The target is heat shock factor 2-binding protein.

Target sequence: MESFVKSLDGDVKELDSDENQFVFALAGIVTNVAAIASGREFLVNSSRVLLDTILQLLGDLKPGQCTKLKVLMLMSLYNVSINLKGLKYISESPGFIPLLWWLLSDPDTEVCLHVLRLVQSVVLEPEVFSRLASEVRSSLPLQRMLAMAKSRNPHLRAVAQALLEDLRTLARDA

Starting minibinder: MKEFFRPLRLLLEGLRRGDKKLARRLASYFQKIAVSNREEDEDDDGRKVYFFDPDDDGFREIQ

Predicted starting complex, target first:
Amino acid sequence: MESFVKSLDGDVKELDSDENQFVFALAGIVTNVAAIASGREFLVNSSRVLLDTILQLLGDLKPGQCTKLKVLMLMSLYNVSINLKGLKYISESPGFIPLLWWLLSDPDTEVCLHVLRLVQSVVLEPEVFSRLASEVRSSLPLQRMLAMAKSRNPHLRAVAQALLEDLRTLARDA
Amino acid sequence: MKEFFRPLRLLLEGLRRGDKKLARRLASYFQKIAVSNREEDEDDDGRKVYFFDPDDDGFREIQ
């Protein structure tokens, strides 16, 4: 998996299209399994290597590259995050918050939208957010967040605005 | 372990480049199960979940 991703970074047009299709299909499997309540539980209890691999791949891909794959992988993590144990596991991954902010460097608004939806899962779960609030607030890319809150993309604009309001409100409880 | 996830565990244990047809079949399999079980979702707090449809977009758009 890591070797495949590094090949994508270096020279994507030289990669076997079957490998690209397999990685994409694998991300689709994780998304659809995690769309099922018992599937989320299964992934967290029995397939943590898949979650770790997705997190690693998201960090290894360059901004603007493999945007459909990035979106699908973010969708899979969002589905897993609906399960409290899944959210805890993902959010406790080393470098999780820095990874989310790094992904906001992507010019693709769909990538940014799905990053922010995953951030929403973290912020709106008190058990998880109470542990992460200081890191989230201290490292939040405020200028990018404010720009997204003015985005011409209505979905990205709405999520960014909602998230900024939630962070302002939840500061009083932390 | 539930029988629904046995094919996934076997794929993960033997993960290899070139199993795209098996992976696509598994994606479709779990999509159908996910749709059938939405009403029984114990984690349901009103949030929508994402679905991947391998017959619509996923495999044709990677080329």

All structures and binding changes described here were predicted by a computational model, not measured.

## Step 1: F51V

F51V, in the binder's first strand, was predicted to be highly beneficial. Phenylalanine had rested against the target's A35, whereas valine only grazed A35 and N32. Elsewhere, binder D43 gained a hydrogen bond to target N83 and binder D57 met target F24, while binder L8 left target V33. The smaller side chain, well suited to a strand, may have let its surroundings settle more closely. This variant became the working design.

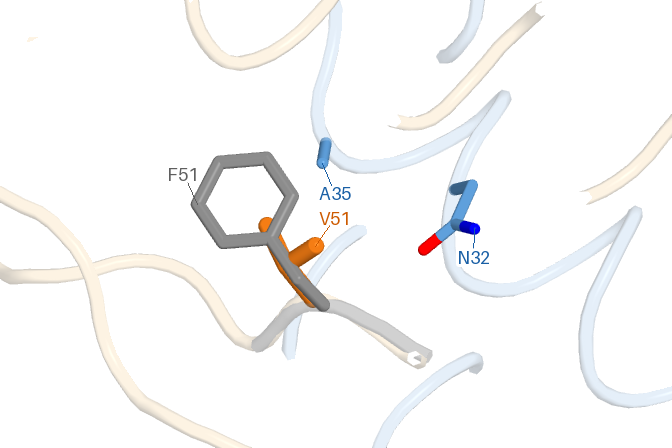
F51V beside target N32 and A35, with the old side chain in gray, the new one in orange and target residues in blue. Dashes in these pictures mark polar contacts in a single prediction; the discussion ignores those that don't recur across predictions.

## Step 2: R47Q and Y50R

Pairing the loop mutation R47Q with Y50R in the first strand had a strongly negative predicted effect, and neither was kept. Glutamine traded contacts with target I82, L124 and S121 for a hydrogen bond to Y78. At position 50, arginine lost the ring's packing against target Y78 and H114. It also put a positive charge near target R117, formerly a hydrogen-bond partner, so repulsion probably contributed.

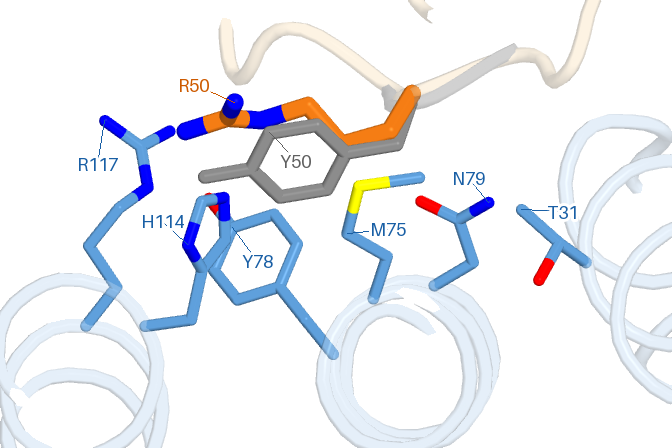
Y50R among target M75, Y78, N79, H114 and R117.

## Step 3: F30I and D43S

With F30I in the second helix and D43S in a loop, the design was predicted to bind far worse. F30 had covered the target's I29, N32 and V33, a surface isoleucine scarcely reached. Serine gave up aspartate's salt bridge to target R40 and its hydrogen bond to N83, and binder D41 lost its own bridge to R40. Either mutation could have driven the decline, and both were dropped.

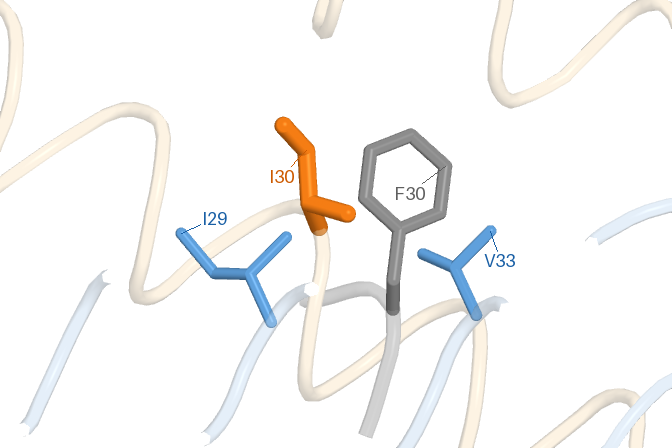
F30I near target I29 and V33, with the old binder overlaid on the new pose.

## Step 4: D57L

D57L, in the second strand, was predicted to be harmful and was discarded. Aspartate and leucine both lay against the target's F24, so the contacts did not explain the difference. Placing a hydrophobic side chain beside an aromatic ring was no guarantee of improvement.

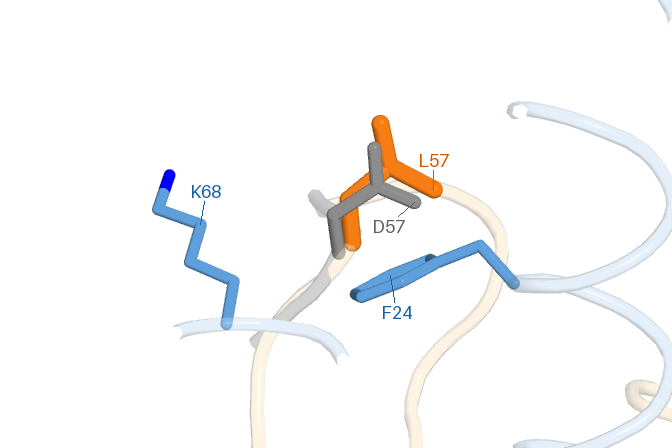
D57L next to target F24 and K68.

## Step 5: G18V and Y50L

The loop mutation G18V and the strand mutation Y50L were together predicted to be highly deleterious, and were not retained. Valine added a contact with target F22. Leucine still touched target M75 and Y78 and kept the backbone hydrogen bond to N79, but its side chain could not hydrogen bond to H114 or R117. As in step 2, the result suggested that this partly polar site suited tyrosine's combination of ring and hydroxyl.

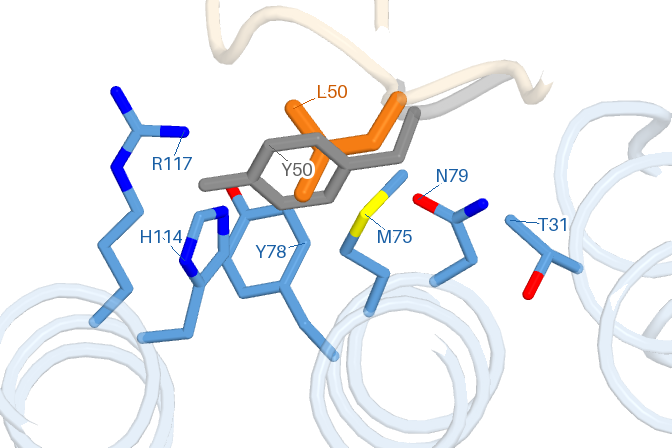
Y50L among target M75, Y78, N79, H114 and R117.

## Step 6: I33Y and F52D

I33Y in the second helix came with F52D in the first strand, and the predicted effect was sharply negative. Tyrosine preserved the contact with target I36. Aspartate kept the backbone hydrogen bond to target N32 but lost F24, leaving a charge against G28 and L72. The cost of stripping water from that charge may have outweighed a new salt bridge between binder D57 and target K68. The working design stayed as it was.

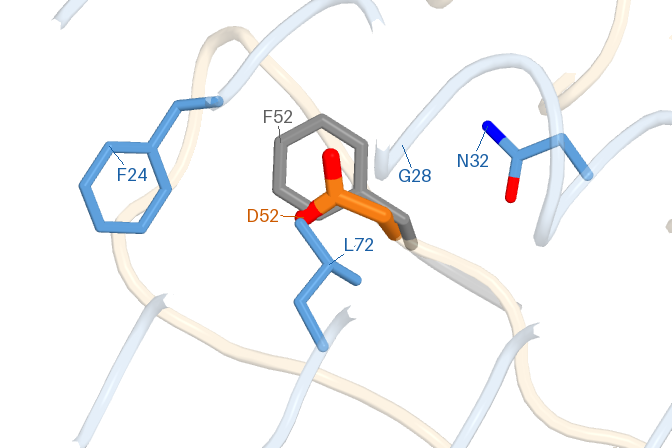
F52D with target F24, G28, N32 and L72.

## Step 7: D41N and K48Q

The loop mutations D41N and K48Q were predicted to be deleterious and were set aside. Position 48 only skimmed target Y78 and I82 with either side chain. The clearer change was at position 41, where neutral asparagine lost the salt bridge to target R40 and loosened against A37. That pointed to a role for the negative charge, although binder F30 and A34 also lost some packing.

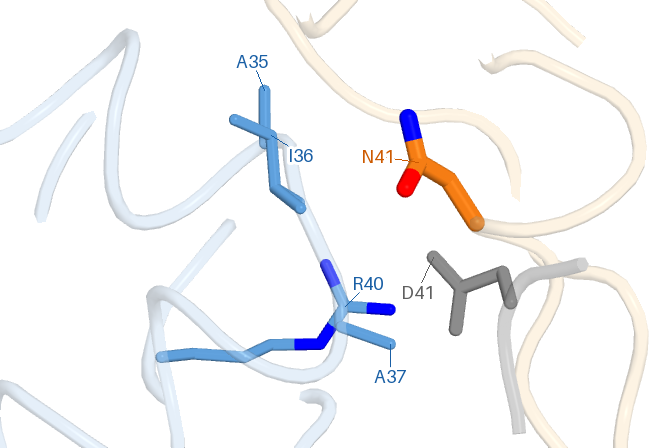
D41N beside target A35, I36, A37 and R40.

## Step 8: D57G

D57G, in the second strand, was predicted to be neutral. Glycine retained only a faint contact with target F24, which suggested that the aspartate side chain contributed little. The penalty in step 4 therefore seemed more likely to have come from adding leucine than from removing a charge. The working design kept D57.

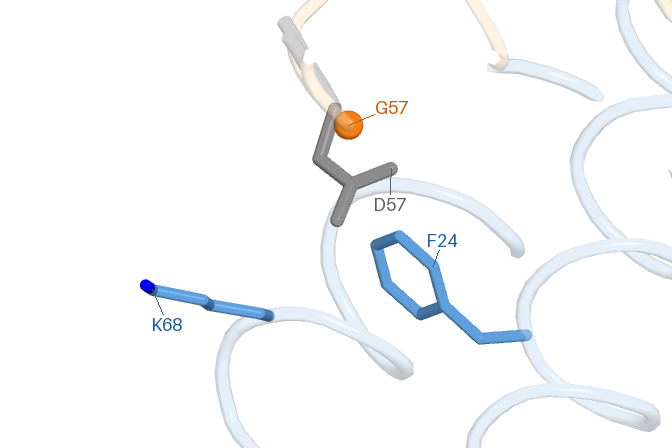
D57G next to target F24 and K68.

## Step 9: F59Y

Adding a hydroxyl through F59Y, also in the second strand, was predicted to be harmless but no help. Phenylalanine had leaned on the target's V71, L72 and M75, and tyrosine held on to V71 and M75. Either ring apparently served this hydrophobic patch, and the mutation was not adopted.

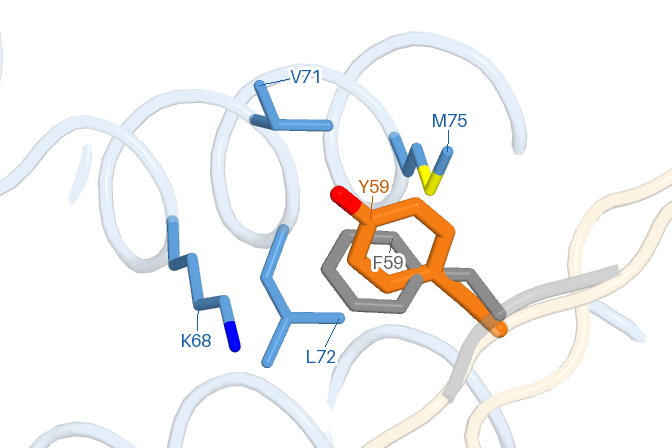
F59Y with target K68, V71, L72 and M75.

## Step 10: A23I and D41E

A variant carrying A23I in the second helix and D41E in a loop was predicted to bind much worse, and was rejected. Isoleucine pressed against target F22 and A25, where alanine had sat only lightly on the surface. Glutamate hydrogen bonded to the backbone of target A37 but lost the R40 salt bridge despite keeping the charge. Contacts also shifted around binder F4, F5 and K20. Extra bulk at 23, extra reach at 41, or both may have disturbed the fit.

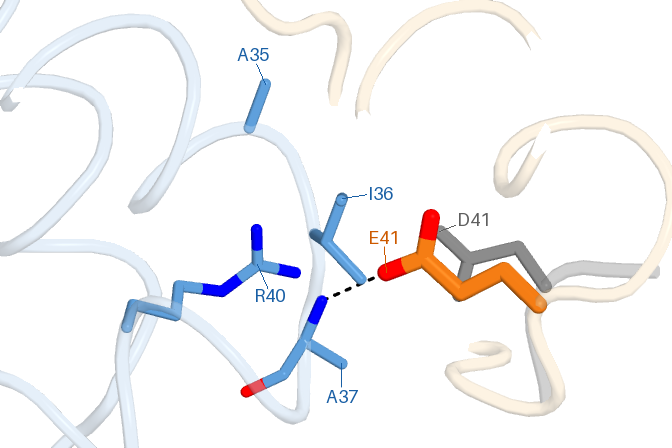
D41E near target I36, A37 and R40, with the old binder overlaid on the new pose.

## Step 11: F5V and K20A

F5V in the first helix and K20A in the second were jointly predicted to be neutral. Valine lost most of the ring's contact with target V33, G39 and F42. Alanine lay against target Q21 and F22, without lysine's salt bridge to D18 or hydrogen bond to Q21. New contacts may have compensated, as binder F4 reached target S38 and G39 and binder L11 reached target L26. Neither mutation was carried forward.

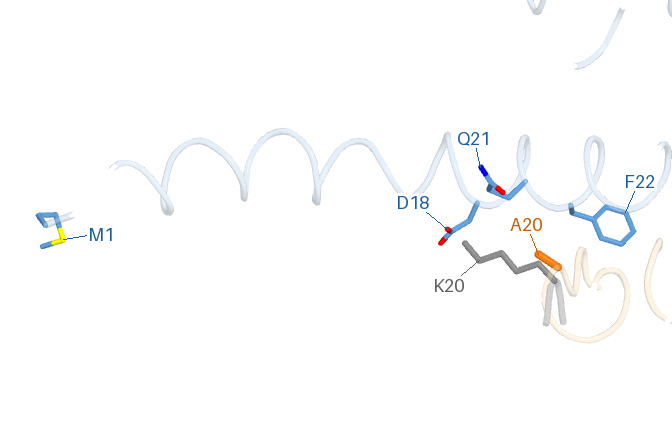
K20A beside target D18, Q21 and F22.

## Step 12: L12F and F52L

The predicted effect of L12F in the first helix with F52L in the first strand was negative, so both were dropped. Position 12 still touched target L50, and position 52 still met target F24, G28, N32 and L72. Farther away, binder D43 lost its hold on target N83. The contacts at the mutated sites offered no explanation, though the same partners can be fitted more or less snugly.

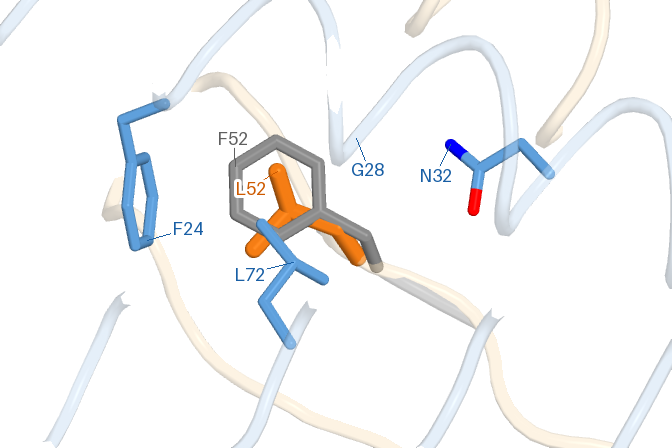
F52L with target F24, G28, N32 and L72.

## Step 13: G58K and R60Y

G58K and R60Y, both in the second strand, were predicted to be helpful as a pair and joined the working design. Neither position had a lasting contact with the target before or after, so any explanation had to be indirect. Glycine is generally a poor strand former and tyrosine a good one, and the pair may have steadied the strand that presented binder F59.

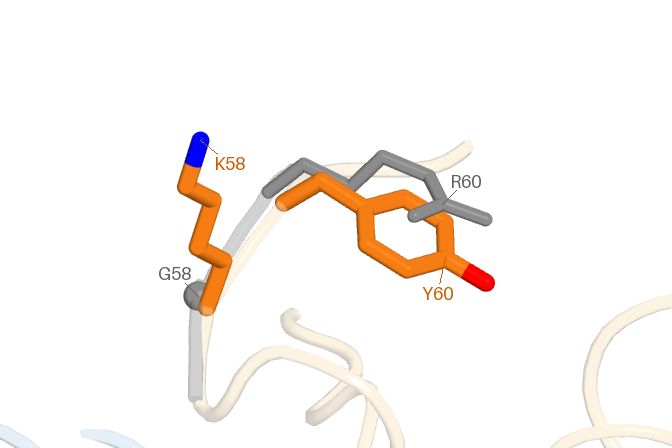
G58K and R60Y on the binder, with no target residue near enough to be drawn.

## Step 14: F59Y

F59Y was tried again between its new strand neighbors and was predicted to be neutral. Phenylalanine now reached target F24 and K68 as well as V71, L72 and M75, while tyrosine kept only V71 and M75. As in step 9, the outlying contacts seemed dispensable. F59 remained in the working design.

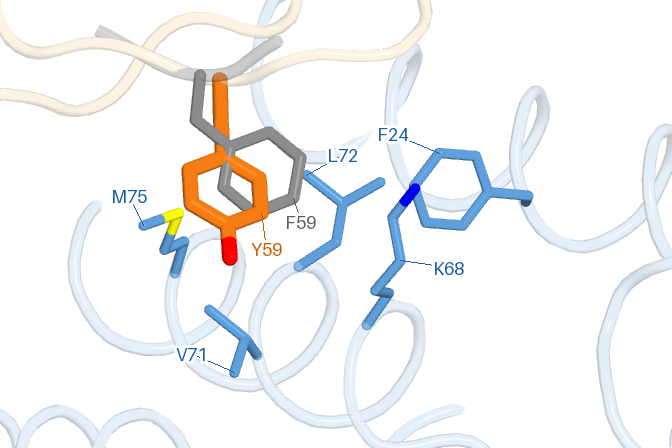
F59Y among target F24, K68, V71, L72 and M75.

## Step 15: R47W and V49M

R47W in a loop and V49M in the first strand were predicted to be very harmful, and were discarded. Arginine had lain along target I82 and hydrogen bonded to S121, while valine sat against target A35. The model could not place the variant reliably, so its contacts were unknown. Crowding by the bulkier side chains was possible but could not be confirmed.

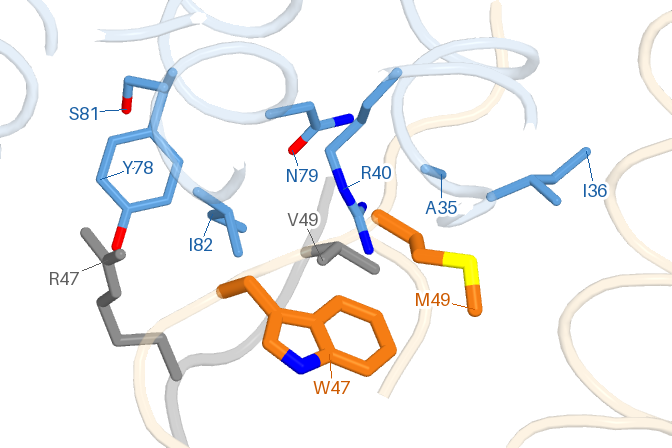
R47W and V49M overlaid on the earlier design's pose, near target A35, Y78, N79 and I82.

## Step 16: F4N and L15T

With the loop mutations F4N and L15T, the design was predicted to bind better, and both were kept. Neither new residue touched the target consistently, and L15's contact with target F22 disappeared. However, binder L11 took up F22, binder L8 met target I29, and binder E3 hydrogen bonded to target S38, while the second strand shed some contacts. The gain may have come from a resettling of the first helix, with neither mutation individually shown to be responsible.

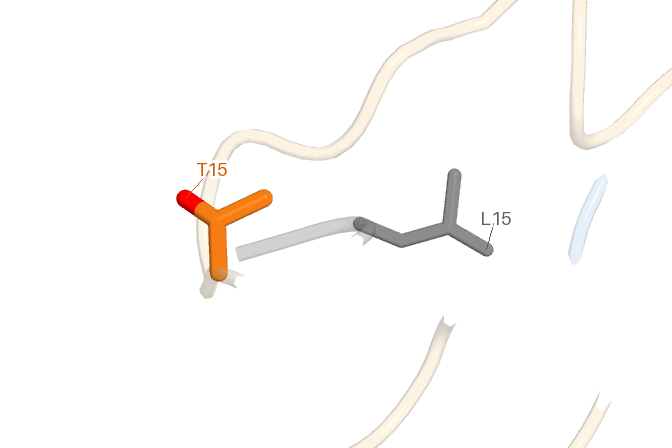
L15T with the old binder overlaid on the new pose and no target residue near enough to be drawn.

## Step 17: G18L and K20R

G18L in a loop and K20R in the second helix had essentially no predicted effect. Leucine reached target F22 and L26, where glycine had only brushed F22. Arginine lost lysine's salt bridge to target D18 and its hydrogen bond to Q21. These changes may have cancelled out or simply mattered little, and neither mutation was adopted.

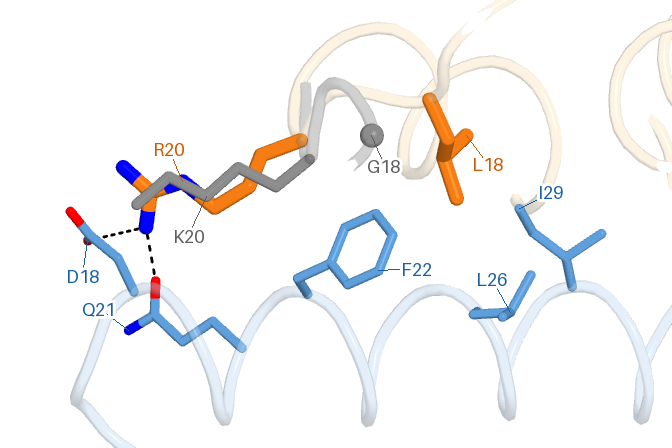
G18L and K20R beside target D18, Q21, F22 and L26.

## What the predictions favor

The best design carried F4N, L15T, F51V, G58K and R60Y. It was predicted to bind far better than the starting minibinder, with a confidently modelled interface.

Final sequence: MKENFRPLRLLLEGTRRGDKKLARRLASYFQKIAVSNREEDEDDDGRKVYVFDPDDDKFYEIQ

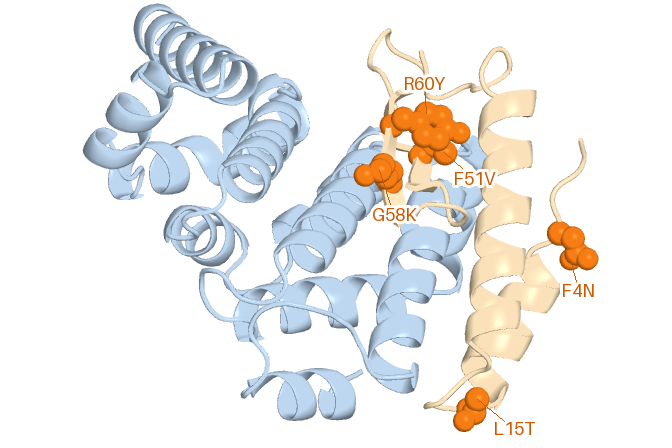
The whole final complex, with the target in pale blue, the binder in pale orange and side chains that differ from the start as orange spheres.

The predictions favor aromatic residues at the heart of the interface: binder F30 over target I29, N32 and V33, binder F52 against target F24, G28 and L72, and binder Y50 on target M75 and Y78, with hydrogen bonds to H114 and R117. They also favor aspartates at binder positions 41 and 43 facing target R40, and arginine at 47 beside target I82 and S121. Each of these was changed only alongside another mutation, so its individual importance is inferred.

Around that core, the clearest preference is for valine over phenylalanine at binder position 51. Position 59 accepts either phenylalanine or tyrosine, and the salt bridge from binder K20 appears replaceable. Residues without direct target contact also deserve attention, since K58 with Y60 and N4 with T15 both improved predicted binding.

The predictions argue against leucine at binder position 57 and, less directly, against a positive charge near target R117, a negative charge in the site held by binder F52, and bulkier residues at binder positions 47 and 49 together. They favor keeping the aromatic core and the salt bridges to target R40 intact while adjusting the residues that support them.